# Side-chain replacements in a nanobody against a helix-turn-helix regulator

The target, a helix-turn-helix transcriptional regulator from Actinomycetes (possibly one domain of it): MTLMDTMTRPTLTRRERVVLARLDEEVTLEEIARELYVTRNTVKSQVRSVYRKLGISSRAEAVRAAKGLDLR

The starting nanobody (VHH), 124 residues long: QVQLQESGGGLVQAGGSLRLSCAASEHIAFVNTLGWFRQAPGKEREFVAAIRLRDDSTYYADSVKGRFTISRDNAKRTQYLQMSSLKPEDTAVYYCAASLKEEITTDPEYYLYWGQGTQVTVSS

Predicted structure:
């Protein structure tokens, strides 16, 4: 039938989407941490999780992913 | 991580046919659109064709409409570009791509995953 019938697809968590939406090729993890009122290590962990889930390894890829998910 | 790999490129005479294949190294859970782009020397990468996985709807660049067909085999994690009635102006490196976007887009900035490209050369 449709992709709706296979709704076991993994998803990004709310925090992961929020962090992903703020990534670009210039921003630092410290800057994101300040904006979100969390530690740098928390942001780093979220970025690592997003990269693993999407199978990406670069900021350029993260920007494209955010565009594709309509987060920017 | 996720890798796309094209195959099937080569040298062909004008009027001929080629079938390009693109295999994904693993299932890409977030992908909603598959596409093909091409780039000729000295030109920008241009959209060729795309297919939306939800309903298999397709969209083609005007320059290839009626000559090229995009398809896919989800079980094999493979997409195909059947090219017919090839012209010298189809000469380019062809890239397969995949996007998280639900609607088809011709803008390469929305395609997250890319192959390394396969050369297609159409001689006159």
């Amino acid at each position: 039938m449709t992709l709706m019938d296979t709704m076991t697809r993994p998803t990004l968590t709310r925090r992961e989407r929020v962090v992903l939406a703020r990534l670009d090729e210039e921003v630092t993890l410290e800057e994101i941490a300040r904006e979100l009122y969390v530690t740098r290590n928390t942001v780093k962990s979220q970025v690592r999780s997003v990269y693993r889930k999407l199978g990406i390894s670069s900021r350029a890829e993260a920007v494209r992913a955010a565009k594709g998910l309509d987060l920017r | 991580q996720v890798q796309l790999q094209e195959s099937g490129g080569g040298l062909v005479q004008a009027g001929g046919s080629l079938r390009l294949s693109c295999a994904a190294s693993e299932h890409i859970a977030f992908v909603n659109t598959l596409g093909w782009f091409r780039q000729a020397p000295g030109k920008e990468r241009e959209f060729v064709a795309a297919i939306r996985l939800r309903d298999d709807s397709t969209y083609y660049a005007d320059s290839v409409k009626g000559r090229f067909t995009i398809s896919r085999d989800n079980a094999k994690r493979t997409q195909y570009l059947q090219m017919s009635s090839l012209k010298p102006e189809d000469t380019a490196v062809y890239y397969c791509a995949a996007s998280l976007k639900e609607e088809i887009t011709t803008d390469p900035e929305y395609y997250l995953y890319w192959g390394q490209g396969t050369q297609v050369t159409v001689s006159s």

Residues are numbered sequentially along each chain, without an antibody numbering scheme. The site combined a target loop at R9 to L12, the helix end and loop at K53 to S57, and a helical stretch from E61 to L69 followed by D70. The nanobody's CDR1 lay against the first loop and reached L54, while CDR3 ran along the helical stretch and also met L54 and I56.

All structures and outcomes here come from computational prediction, and real binding could differ. Each step made one or two replacements in the current lead and was compared with it.

## CDR1 and CDR3 across the site

Step 1 was A29→W in CDR1. The alanine rested on the target's P10 and made a backbone hydrogen bond to R9. Predicted affinity increased, and the variant became the current lead. W29 kept that bond and lay against the target's M7, R9 and P10. The broad indole ring probably covered loop surface that a methyl group could not reach.

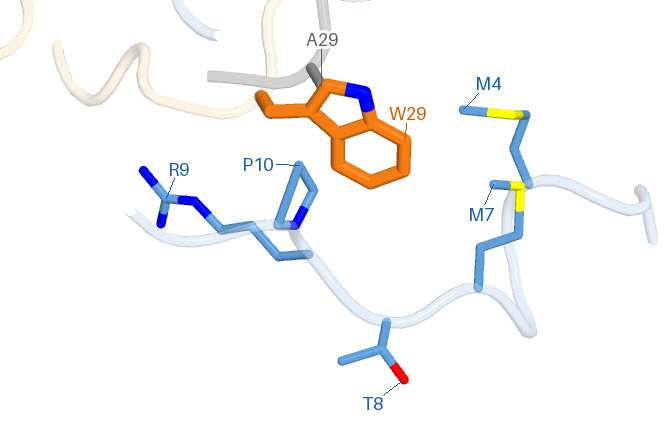
A29→W, with the old side chain in gray, the new one in orange and target residues, including M7, R9 and P10, in blue. The close-ups each come from a single predicted structure, whose polar contacts are dashed; the text follows the consensus of the predictions, so the two can differ.

Step 2 made L112→I in CDR3, where the leucine nestled against the target's I56, E61 and A65. The result was a predicted loss, and the lead stayed as it was. I112 touched R64 and A65 but no longer I56 or E61, while the nanobody's V2 picked up the target's G55. Isoleucine branches closer to the backbone, which may have cost it the leucine's reach in this setting.

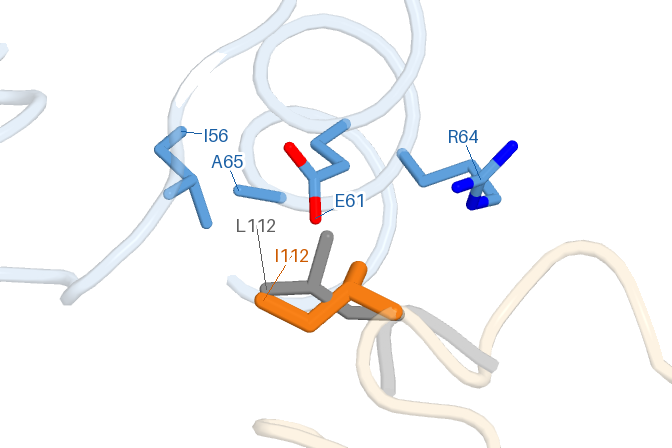
L112→I near the target's I56, E61, R64 and A65.

Step 3 combined F30→E and Y111→V. F30 lay among the target's P10, T11, L12, K53 and L54, whereas Y111 only grazed R64. This was a much poorer predicted binder and was dropped. The model could not place it on the target with confidence. Putting a carboxylate into a largely nonpolar patch is a plausible cause, though the two replacements cannot be separated.

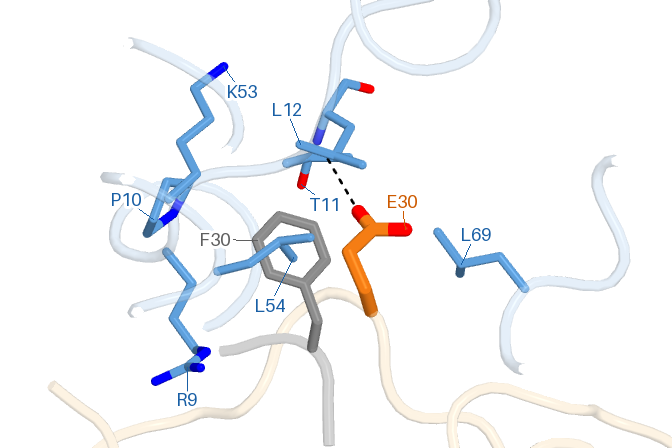
F30→E beside target residues including P10, L12, K53 and L54.

In step 4, E109→S replaced a glutamate that formed a salt bridge with the target's K67. Predicted affinity was essentially unchanged, so the lead kept E109. The serine hydrogen-bonded to the same lysine, suggesting that a neutral polar partner could stand in for the charge.

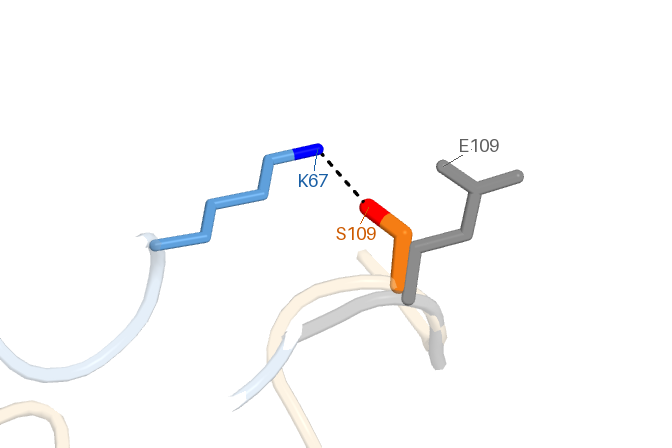
E109→S next to the target's K67.

Step 5 tried F30→Q with Y111→E, again changing the ring at the target's P10, L12 and L54 and the tyrosine that brushed R64. Predicted affinity decreased sharply, and neither replacement was kept. No reliable binding pose emerged. Since glutamine is uncharged, the shared problem in steps 3 and 5 may have been the loss of aromatic side chains, at either position or both.

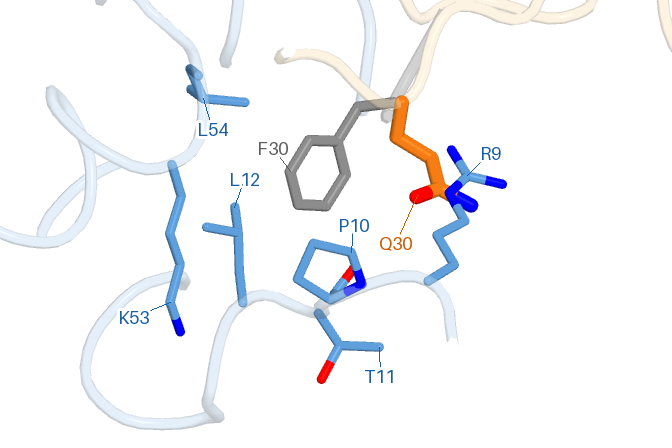
F30→Q, with the variant laid onto the earlier design's pose, near the target's P10, L12, K53 and L54.

## CDR3 along the helix

Step 6 was L100→P. The leucine sat against the target's A65, G68 and L69. There was no clear predicted gain or loss, and the lead was retained. P100 held on to G68 and L69 but gave up A65, and the nanobody's L112 gained a backbone hydrogen bond to the target's R64. These changes may have roughly cancelled.

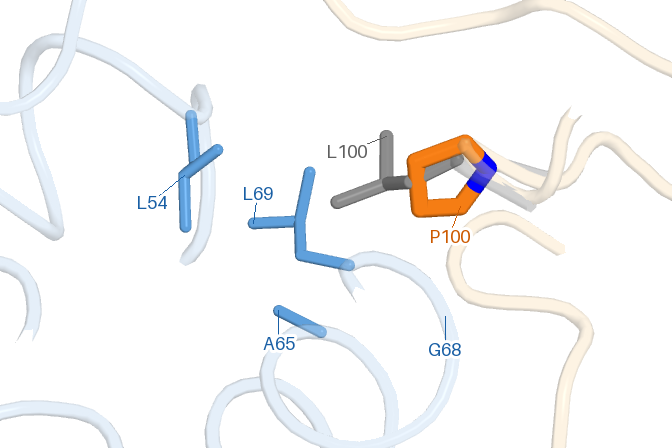
L100→P facing the target's A65, G68 and L69.

Step 7 made L100→P and L112→I together, changing both leucines that met the target's A65, one also reaching G68 and L69 and the other I56 and E61. The pair gave a large predicted gain and became the current lead.

P100 lay on G68 and L69, while I112 touched A65 and made a backbone hydrogen bond to R64. The nanobody's F30 lost contact with the target's T11, and its K101 lost a backbone hydrogen bond with G68. Alone, the proline had been neutral and the isoleucine unfavorable, so the gain belonged to the combination. Proline restricts the backbone and may have set CDR3 in a shape that suited isoleucine. The bond to R64 was not a sufficient explanation, because it had also appeared in step 6.

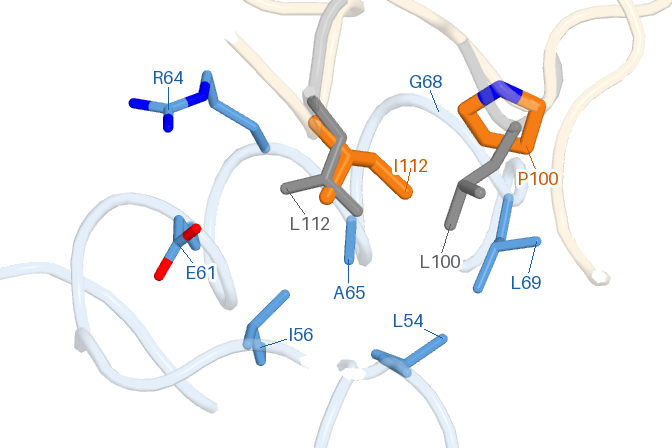
L100→P and L112→I near target residues including R64, A65, G68 and L69.

Step 8 paired P100→N with K101→V. The proline covered the target's G68 and L69, and the lysine touched G68 and formed a salt bridge with D70. Predicted affinity decreased steeply, leaving the lead in place. N100 hydrogen-bonded to the backbone of A65 and kept G68 but lost L69, while V101 met G68 and L71. The nanobody's W29 and I112 also gained contact with the target's M7 and R64, respectively. Apparently these additions did not make up for losing the proline, the salt bridge or both.

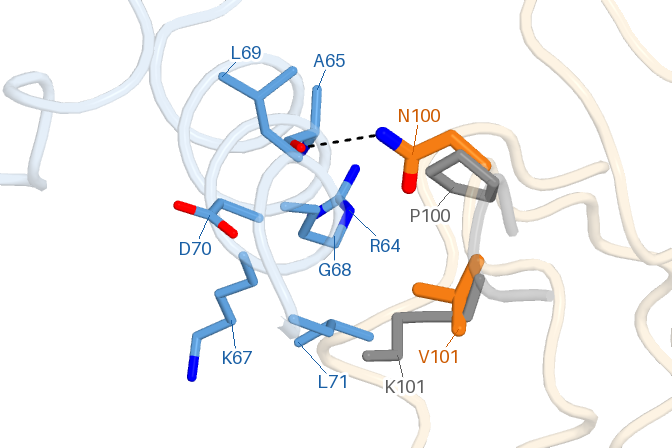
P100→N and K101→V near target residues including A65, G68, L69, D70 and L71.

## The rim and the CDR3 polar contacts

Step 9 introduced H27→Y and P108→Y. H27 had no consistent contact with the target, and P108 only skimmed R64. A large predicted loss followed, and the variant was set aside. Neither tyrosine settled on the target, although the nanobody's F30 regained the target's T11 and its Y110 reached G68. The contacts do not explain the result, but removing a proline could have disturbed the shape of CDR3.

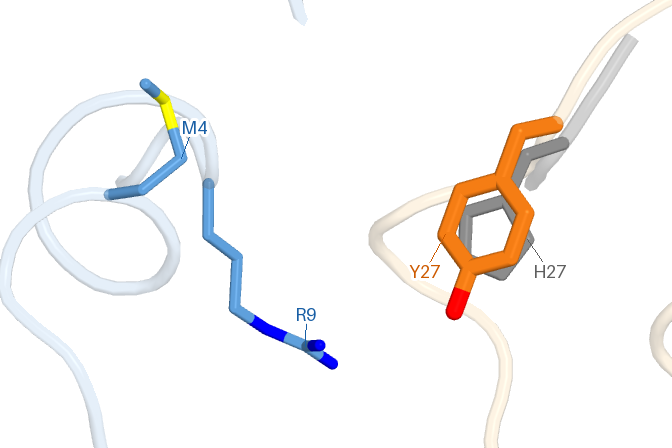
H27→Y with the target's M4 and R9.

Step 10 was the single replacement Y113→K. The tyrosine hydrogen-bonded to the backbone of the target's L54. The variant was a far poorer predicted binder and was not carried forward. Its position on the target was too uncertain to read contacts from. A flexible, charged lysine probably could not reproduce the way a rigid ring presented its hydroxyl to the target backbone.

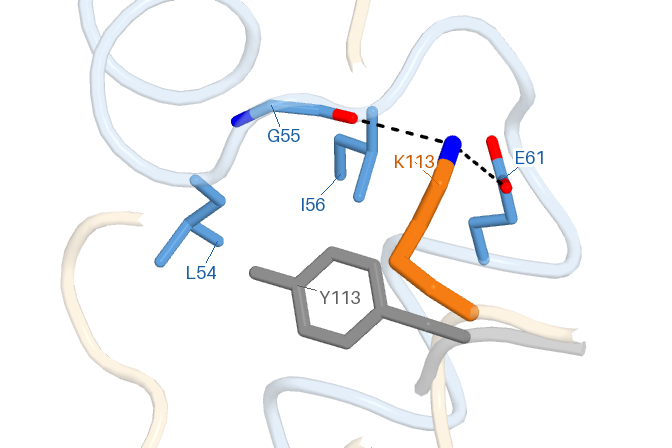
Y113→K beside the target's L54, G55, I56 and E61.

Step 11 combined the reversion P100→L with Y110→F. P100 rested on the target's G68 and L69, and Y110 lay against K67. Predicted affinity decreased greatly, so the lead stood. L100 reached A65 as well as G68 and L69, F110 stayed on K67, and the nanobody's F30 regained the target's T11. I112 still touched R64 but lost its backbone hydrogen bond to it. This fits the idea that I112 depended on P100, as steps 2 and 7 suggested, although the missing tyrosine hydroxyl may also have mattered.

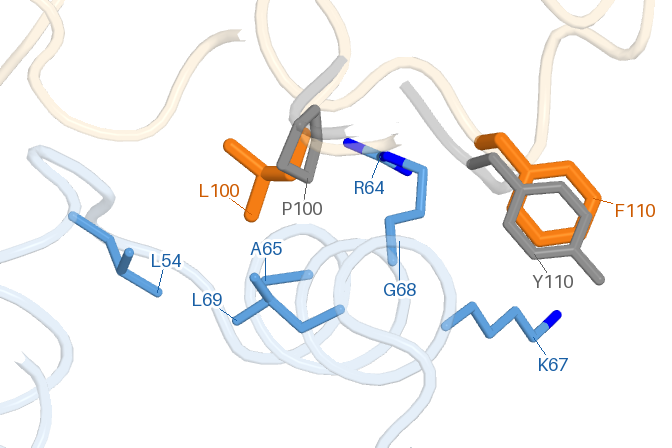
P100→L and Y110→F near target residues including A65, K67, G68 and L69.

Step 12 made K101→Y and E109→R. These residues formed salt bridges with the target's D70 and K67, respectively, and K101 also touched G68. The predicted loss was large, and both replacements were discarded. The model found no dependable arrangement for the complex. Serine had been tolerated at 109, but arginine would bring a positive charge toward K67, while tyrosine at 101 would leave D70 without its charged partner. Either could have contributed.

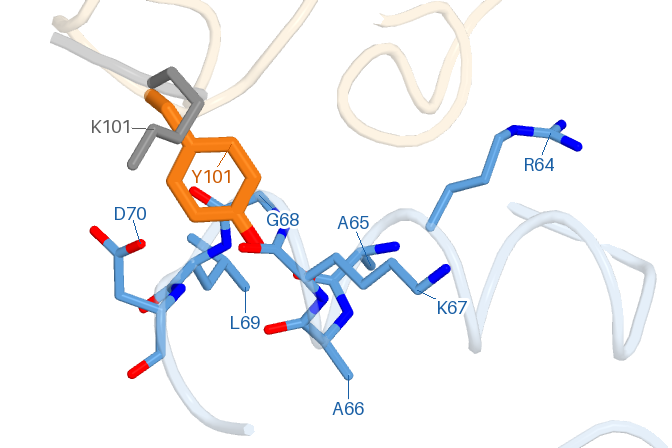
K101→Y, with the variant laid onto the earlier design's pose, near target residues including K67, G68 and D70.

## In and around the aromatic contacts

Step 13 made I28→L and T33→S in CDR1, where neither original residue was in steady contact with the target. This variant was a better predicted binder and became the current lead. The new residues made no steady contact either, so the interface contacts offer no explanation. Both replacements removed a branch next to the backbone, which might have eased the loop carrying W29 and F30, but neither was tested alone.

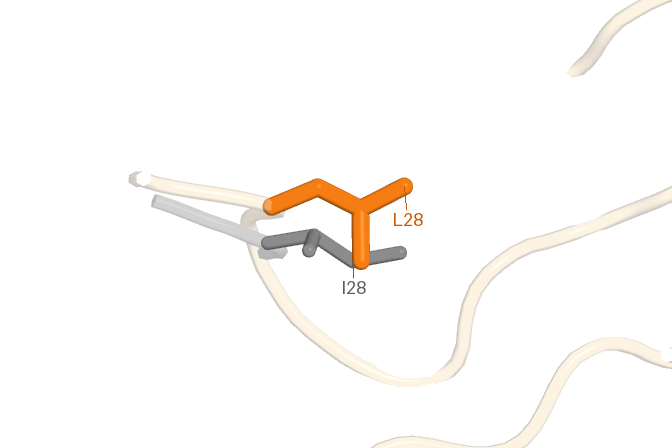
I28→L, with no target residue close enough to be drawn.

Step 14 tried P108→R with Y110→N. The proline was at the fringe of the target's R64, and the tyrosine lay against K67. Predicted affinity decreased substantially, and the lead was kept. R108 hardly met R64, N110 only brushed K67 and G68, and the nanobody's Q1 lost a hydrogen bond to the target's S57. Possible causes include the lost ring packing, a looser loop and repulsion between the arginines.

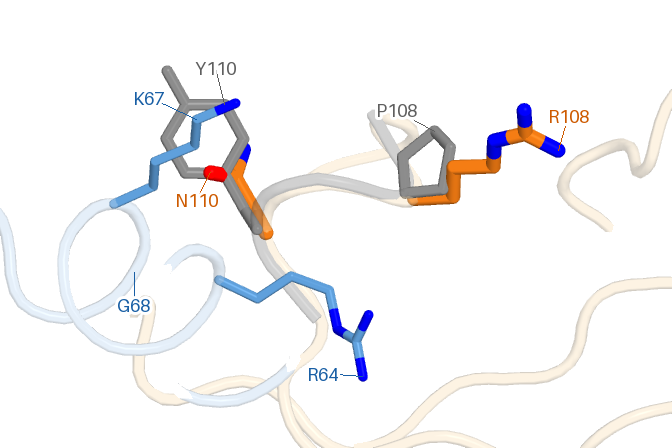
P108→R and Y110→N near the target's R64, K67 and G68.

Step 15 was E109→D with Y110→D. Both original residues engaged the target's K67, the glutamate by a salt bridge and the tyrosine by packing. The outcome was a large predicted loss, so the pair was not adopted. D109 merely touched K67, while D110 and the nanobody's D107 formed salt bridges with it. Crowding acids around one lysine seemingly could not replace the original arrangement, perhaps because exposed salt bridges add little and neighboring carboxylates repel.

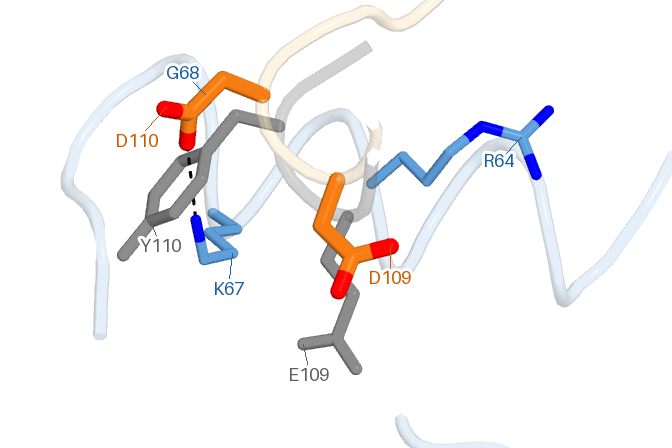
E109→D and Y110→D near the target's R64, K67 and G68.

Step 16 made F30→V alone. In the current lead, the phenylalanine spanned the target's P10, L12 and L54. The valine variant was a much poorer predicted binder, and F30 stayed. V30 retained only L54. Valine is nonpolar but was probably too short to bridge the loop and the helix. With steps 3 and 5, this suggests that the position needed size as well as hydrophobicity.

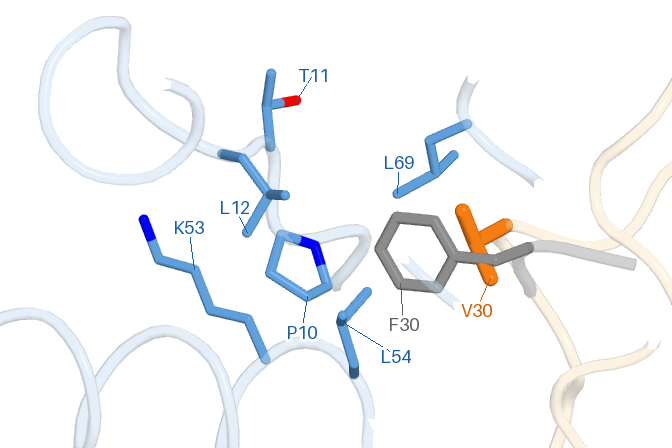
F30→V among target residues including P10, L12 and L54.

## The whole interface

The best design came from step 13 and carried I28→L, A29→W, T33→S, L100→P and L112→I. It was a far better predicted binder than the starting nanobody, with a confidently modelled interface.

Its sequence: QVQLQESGGGLVQAGGSLRLSCAASEHLWFVNSLGWFRQAPGKEREFVAAIRLRDDSTYYADSVKGRFTISRDNAKRTQYLQMSSLKPEDTAVYYCAASPKEEITTDPEYYIYWGQGTQVTVSS

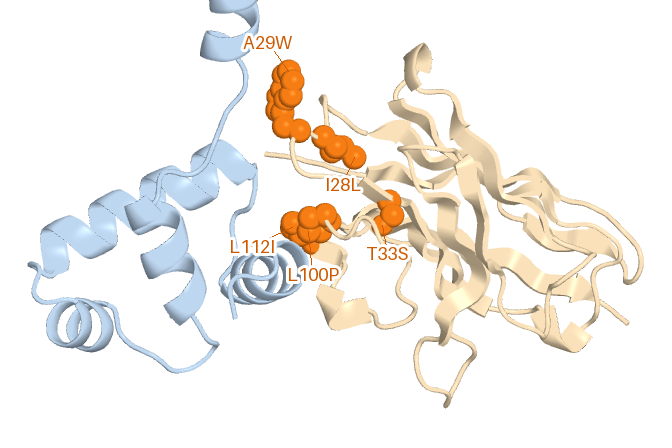
The whole final complex, with the target in pale blue, the nanobody in pale orange and side chains that differ from the start as orange spheres.

In CDR1, the predictions favor large aromatic side chains: W29 over the target's R9 and P10, and F30 bridging P10, L12 and L54. They also favor L28 with S33, for reasons the contacts leave open. In CDR3, they favor P100 and I112 as a pair, with the proline on the target's G68 and L69 and the isoleucine at R64 and A65. Y113, which bonds to the backbone of the target's L54, is worth keeping. In the modelled complex, the nanobody's Y111 adds a backbone hydrogen bond to the target's R64, while its Q1 and V2 meet S57 and G55.

Around the end of the helix, the favored arrangement has K101 facing the target's D70, with Y110 and a polar residue at 109 (glutamate, though serine was tolerated) facing K67. Evidence for K101, P108, Y110 and Y111 comes only from paired replacements and is less certain. The predictions argue against a small or polar residue at 30, lysine at 113, I112 without P100, and clustering acids around K67 at the expense of the ring at 110.